Q: A tryptophan sits on a strand at this site on the RlpA-like double-psi beta-barrel domain-containing protein of Hypsibius exemplaris. The target sequence is: MGACGKVNSDSELVAAVSTAVYGRDANPNNAAICGQCALVRHGNGKSVKVTIVDKCMACKLDDIDLSPTAFAQLAEHARGRIPVSWSIVSR

The 78-residue minibinder starts as: GPPEPNDGLARYVSDDGRAEVVIFRVYNEDFSPSDEYKAFVYVDDDGERRDFALSARSRAAALRKAERVLRRYGLRLA

This is the structural model for those sequences.
């Protein structure tokens, strides 16, 4: 179960953001950022739109931790960390 | 490696650590930046978390709206 209070599968286009971006709380199921969409772009020109559903305790301020399905849309064989830019997108 | 900073992402913390502000520039789905900025304001109000989501047409306006919220709680950004 993610910090937004939902169970998400690996096949969903979802992501976790840093605790600084998510905001600190003991039980923040209703955090204002939950359900916001982000557009994530890698330097190879590929992009993916994801829904923010969780916080990532190990992330730096502007890191974003993508579900496996979302990551696969940006990079094929590479694992772990890739450089990305991202921001909130409407809807 | 660490990613490049996101366009429009900025983070601010109050003097006493009781509040945080995170500001994004909103993008259109075609990767173009829009004229909208969103500020997420998180306040620890005597152990109760209060969240605010604010919209503005510039980074400066988003920050001013966030500061206005903080002033209601007697807080100011560092």
């Amino acid at each position: 179960m993610g910090a937004c209070g939902k169970v998400n599968s690996d096949s969903e286009l979802v992501a976790a953001v840093s605790t600084a971006v998510y905001g600190r709380d003991a039980n923040p199921n209703n955090a204002a950022i939950c359900g916001q969409c982000a557009l994530v772009r890698h330097g190879n020109g590929k992009s993916v739109k994801v829904t923010i559903v969780d916080k990532c305790m190990a992330c730096k301020l502007d890191d974003i931790d993508l579900s496996p399905t979302a990551f696969a849309q940006l990079a094929e064989h590479a694992r772990g960390r890739i450089p990305v830019s991202w921001s909130i997108v409407s809807r | 490696g660490p990613p490049e900073p996101n366009d429009g992402l900025a983070r601010y913390v109050s003097d006493d650590g009781r509040a945080e502000v995170v500001i994004f520039r909103v993008y259109n789905e075609d990767f173009s930046p829009s004229d909208e900025y969103k500020a997420f304001v998180y306040v620890d109000d005597d152990g109760e978390r209060r969240d605010f989501a604010l919209s503005a047409r510039s980074r400066a306006a988003a920050l001013r709206k966030a500061e206005r919220v903080l002033r209601r709680y007697g807080l100011r950004l560092a």

What kind of evidence is there?

A: Structures and binding effects alike are computed estimates, untested by experiment. Each mutant alters the binder and is compared with the baseline, the best design so far.

Q: If R11K+D51M were made, would binding suffer?

A: Yes, badly, the predictions say. On the binder's strands, Arg11 rests against target Ala20 and Asp51 hydrogen-bonds to target Ala32's backbone. Methionine cannot replicate that bond, but with no reliable pose, blame stays uncertain.

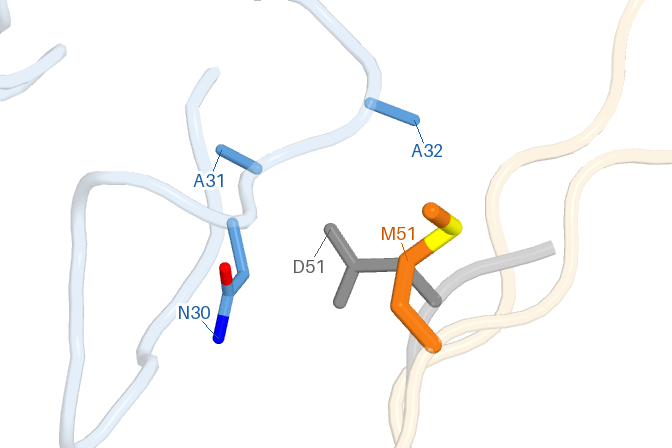
D51M near target Asn30, Ala31 and Ala32, with the old side chain gray, the new orange and target residues blue. These views use one predicted model apiece and draw its polar contacts as dashes; a bond that most other predictions lack is treated as absent in the text.

Q: Rate F31G+Y42F.

A: Harmful, most likely. In a binder loop, Gly31 gives up phenylalanine's packing against target Leu39, Arg41 and Ser47. On a strand, Phe42 lacks tyrosine's hydroxyl and loses the bond to target Val21's backbone. Either could matter.

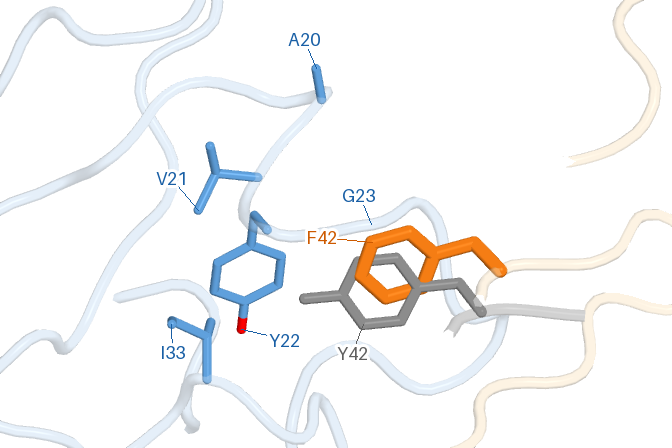
Y42F near target Val21, Tyr22 and Gly23.

Q: Should I worry about E20Y+R25I?

A: Yes, predicted binding is far worse, with no credible pose. On the binder's second strand, Glu20 only grazes the target and Arg25 bonds to target Ser87 through its backbone, so contacts explain little.

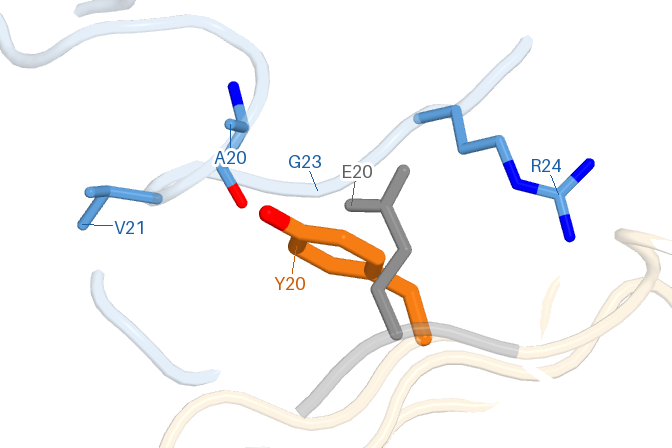
E20Y near target Ala20, Gly23 and Arg24.

Q: Does N28Y+E36N enhance binding?

A: No, it reduces predicted binding. Both loop positions make little contact before or after. The effect may be indirect: binder Arg49 loses its salt bridge to target Asp25, and binder Asn6 its bond to target Trp86.

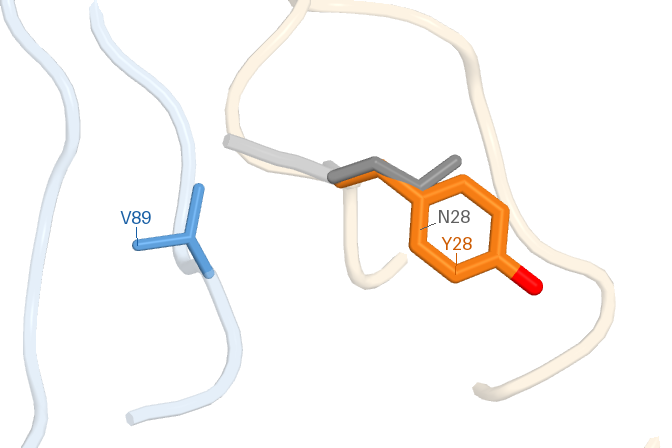
N28Y near target Val89.

Q: Say we engineered F24Y+F40V. Gain, loss or no real change?

A: A large predicted loss, leaving no trustworthy pose. From the binder's sheet, Phe24 meets target Val21, Trp86 and Ile88, while Phe40 meets target Ala32, Ile33 and Gln36. An added hydroxyl or a smaller side chain could disrupt this largely hydrophobic patch.

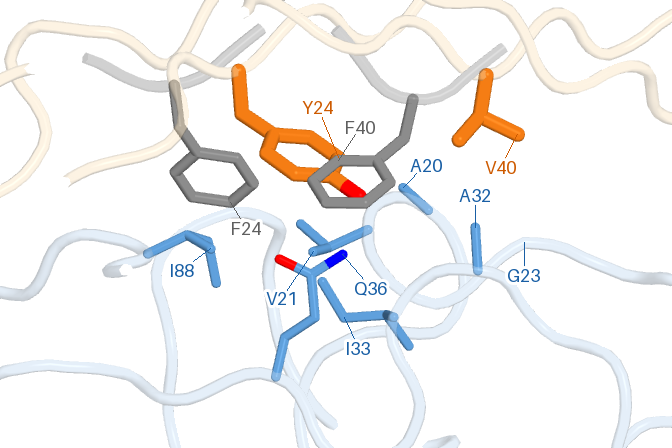
F24Y+F40V near target Val21, Ile33 and Ile88.

Q: Does Y27N+Y42F tend to improve or spoil binding?

A: It is predicted to spoil it severely, and no pose is convincing. The binder's loop residue Tyr27 lies against target Ser87 and pairs backbones with target Ile88. Asparagine might unsettle that pairing, while Phe42 again lacks the hydroxyl.

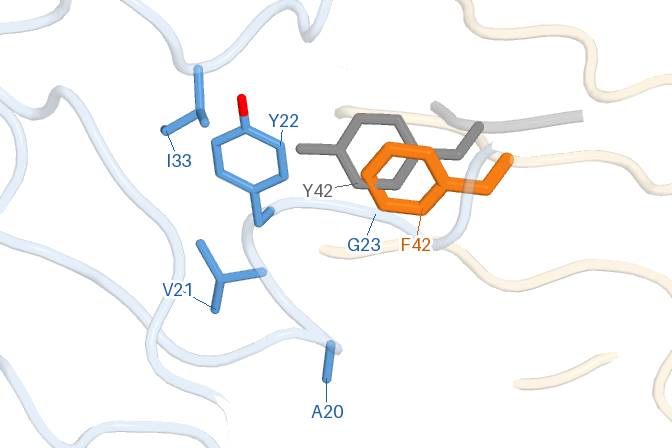
Y42F near target Val21, Tyr22 and Gly23.

Q: Would binding suffer with F24M+R25E?

A: Yes, in the model. Binder Met24 keeps phenylalanine's hydrophobic partners, though perhaps less snugly. Next door, Glu25 reverses the charge and loses the backbone bond to target Ser87.

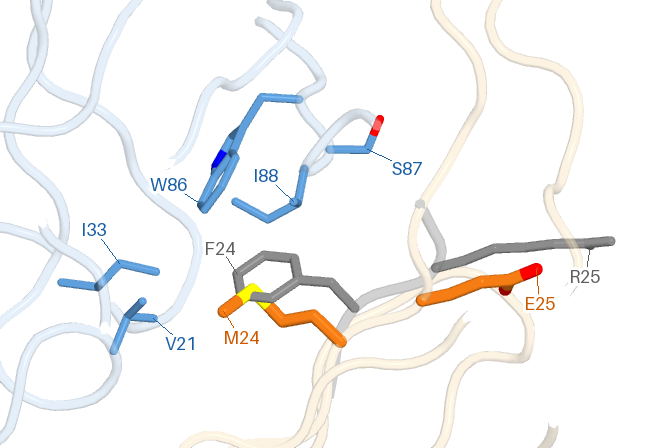
F24M+R25E near target Val21, Trp86, Ser87 and Ile88.

Q: How would you rate V26A+E29P?

A: Very harmful, most likely, with no dependable pose. In a binder loop, Val26 touches target Val89 and Ser90, and Glu29 forms a salt bridge with target Lys49. Alanine offers less surface, and proline removes the charge and constrains the backbone.

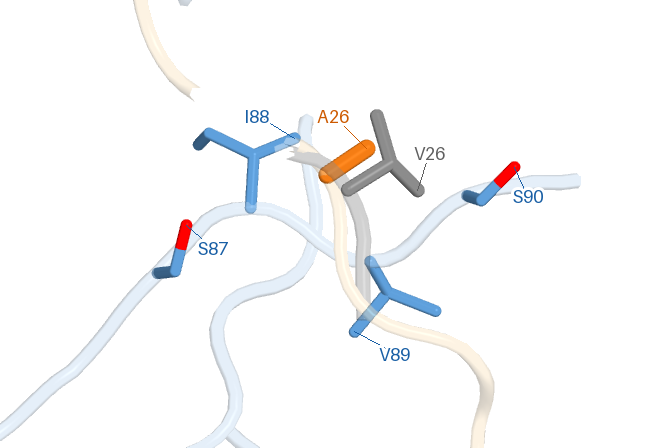
V26A near target Ile88, Val89 and Ser90.

Q: I'm worried P3V+E29K might wreck binding. Should I be?

A: Binding is predicted to worsen. In the binder's N-terminal loop, Val3 gains contact with target Ser85, but Lys29 forfeits the salt bridge to target Lys49, which it may repel.

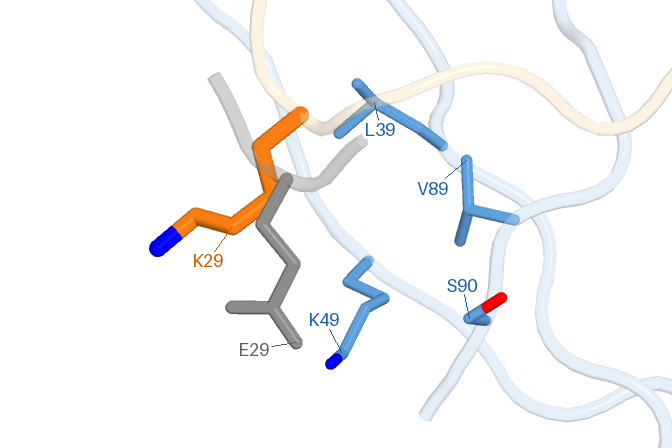
E29K near target Leu39 and Lys49.

Q: Does V22I+F40S enhance binding?

A: No, predicted binding falls sharply and the pose becomes uncertain. In the binder's sheet, isoleucine might crowd Val22's partner, target Val21, while small, polar serine probably cannot replace Phe40's packing.

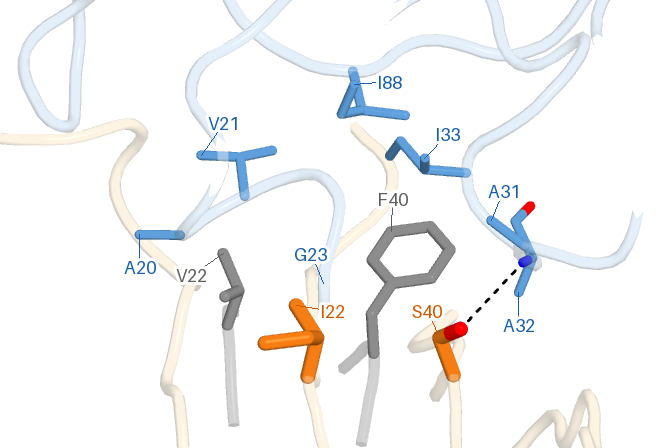
V22I+F40S near target Val21, Ala32 and Ile33.

Q: Gain, loss or no change for E29R+R49A?

A: A large predicted loss, without a reliable pose. Binder Arg49 reaches from its strand to the backbone of target Tyr22, Gly23 and Arg24 and pairs with target Asp25, beyond alanine's abilities. Position 29 also loses its acid.

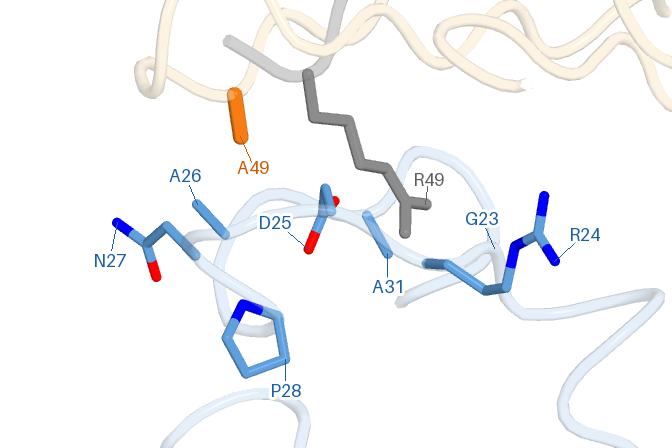
R49A near target Gly23, Arg24 and Asp25.

Q: Does Y27R+K38R improve or spoil binding?

A: It is predicted to improve it, and becomes the baseline. Binder Arg27 preserves the backbone pairing with target Ile88. On the binder's third strand, Arg38 keeps lysine's bond to target Gln36 and also reaches Ile88. A new salt bridge between binder Glu20 and target Arg24 may help, though the one to target Asp25 disappears.

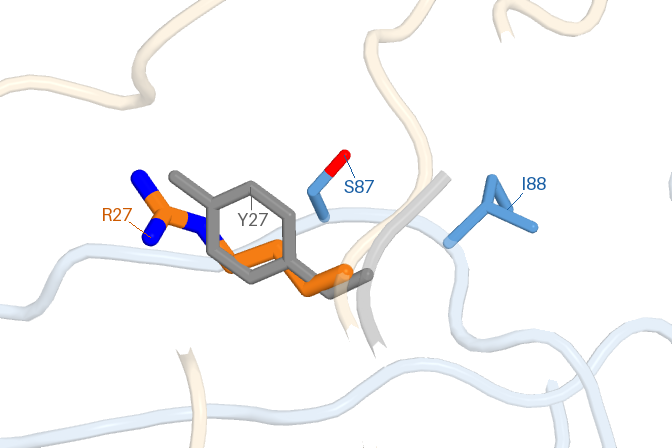
Y27R near target Ser87 and Ile88.

Q: If R11G+F40E were made, would binding suffer?

A: Yes, greatly: the model finds no convincing pose. Glycine abandons binder Arg11's packing against target Ala20 and Leu61 and may loosen the strand. Glutamate brings charge to where binder Phe40 meets target Ile33 and Ile88, probably a poor match.

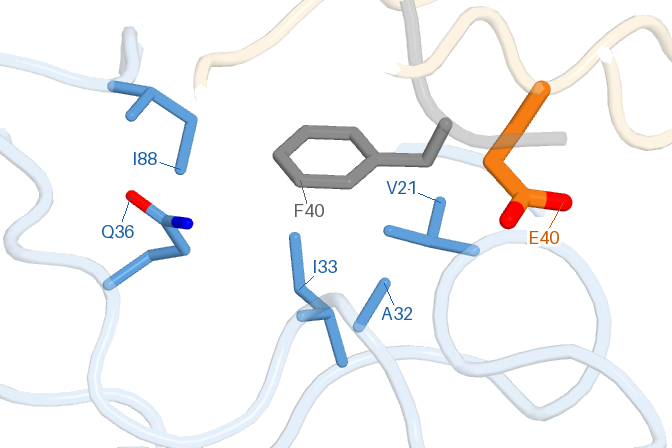
F40E near target Ala32, Ile33 and Ile88.

Q: Rate E4T+P5S.

A: Beneficial, most likely, and both mutations join the baseline. Neither N-terminal position had a lasting contact. Now binder Thr4 packs against target Asp63 and Val84, and binder Ser5 pairs backbones with target Val84 and Trp86. Unlike proline, serine has a backbone NH to donate, which may enable the pairing.

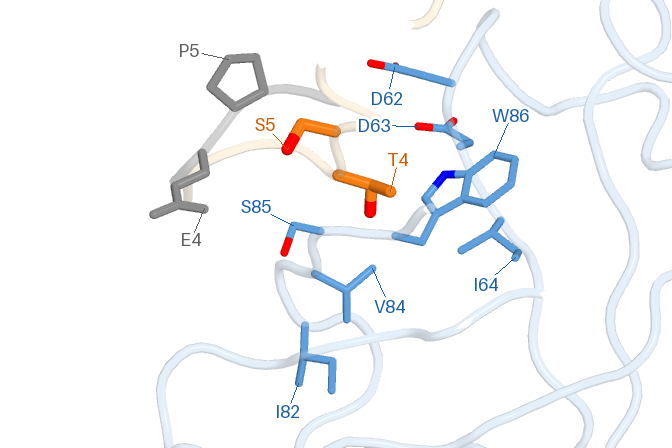
E4T+P5S near target Asp63, Val84 and Trp86, with the old binder laid onto the new pose.

Q: Should I worry about G8D+R11F?

A: No, it should enhance binding, and both carry forward. In the binder's loop, Asp8 bonds to target Ser87, where glycine made no stable contact. Binder Phe11 covers target Ala20 and Leu61 and removes a positive charge near target Arg24, plausibly easing repulsion.

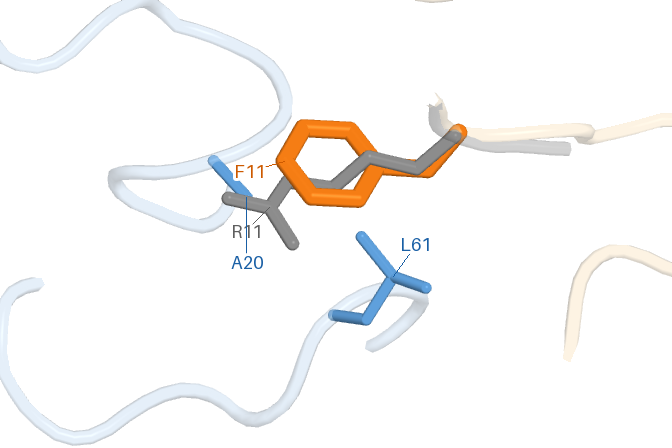
R11F near target Ala20 and Leu61.

Q: Does D8N+R27K enhance binding?

A: No, predicted binding is about the same, so the baseline stands. Binder Asn8 trades its bond to target Ser87 for bonds to target Ser85 and Trp86. Binder Lys27 keeps the backbone pairing but drops arginine's bond to Ser87, and the binder's N-terminus loses its hold on target Val84. Gains and losses may cancel.

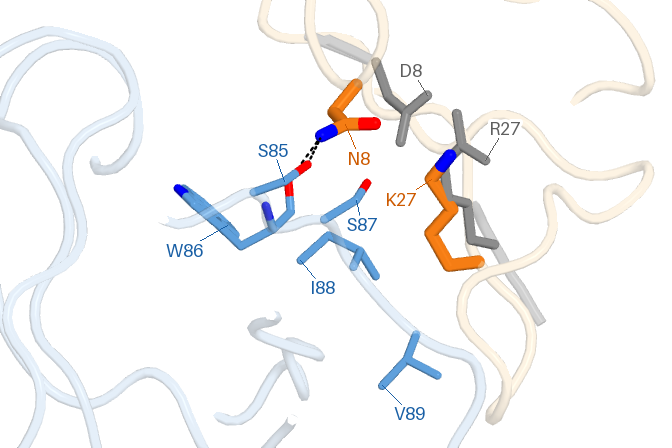
D8N+R27K near target Ser85, Trp86, Ser87 and Ile88.

Q: Say we engineered P2W+T4N. Gain, loss or no real change?

A: A predicted loss. Binder Trp2 packs against target Arg81 and Pro83, where proline only brushed Pro83. Binder Asn4 keeps threonine's bond to target Asp63 and adds one to target Val84's backbone. These contacts don't explain the drop, though binder Phe31 and Arg49 lose some packing.

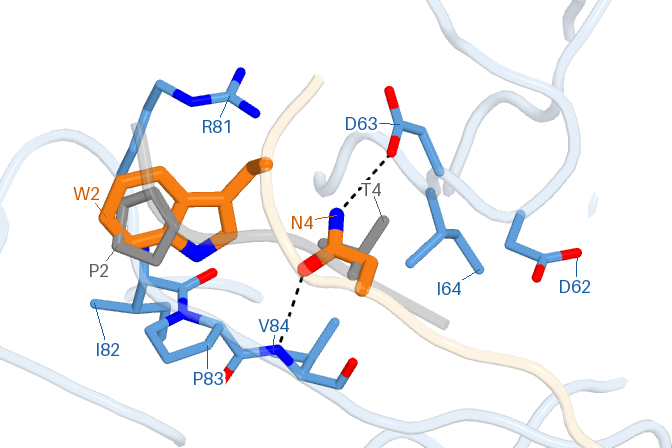
P2W+T4N near target Asp63, Arg81, Pro83 and Val84.

Q: Which design is best overall?

A: The one combining E4T+P5S, G8D+R11F and Y27R+K38R, predicted to bind far better than the start, with a confidently modelled interface: GPPTSNDDLAFYVSDDGRAEVVIFRVRNEDFSPSDEYRAFVYVDDDGERRDFALSARSRAAALRKAERVLRRYGLRLA

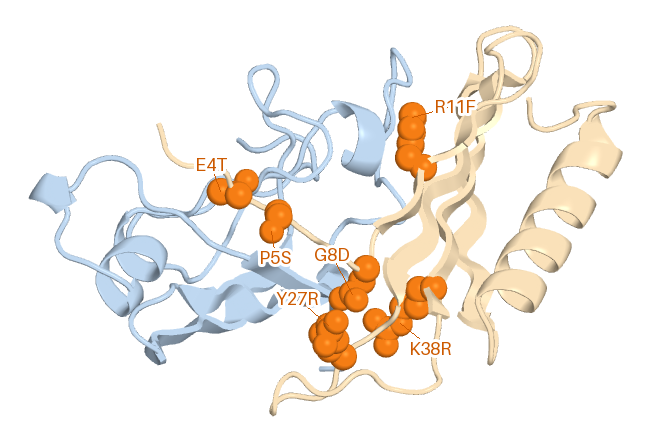
The final complex, target pale blue and binder pale orange, with side chains that differ from the start as orange spheres.

Q: What does this target want from a binder?

A: The predictions favor backbone pairing along the target's Val84 to Ile88 stretch, through binder Ser5 and Arg27, with Thr4 and Asp8 adding polar contacts. They favor aromatic binder residues on hydrophobic surfaces: Phe11 on target Ala20 and Leu61, Phe24 on Val21, Trp86 and Ile88, Phe31 on Leu39, and Phe40 on Ala32 and Ile33.

Binder Tyr42, Arg49 and Asp51 supply side chains that bond to the target's backbone, and Arg38 bonds to target Gln36. Binder acids at 20 and 29 complement target Arg24 and Lys49.

The predictions disfavor small or charged replacements for binder Phe40, losing Tyr42's hydroxyl or Arg49's reach, and positive charge at position 29. Because every mutant carries paired mutations, each single-position preference remains an inference.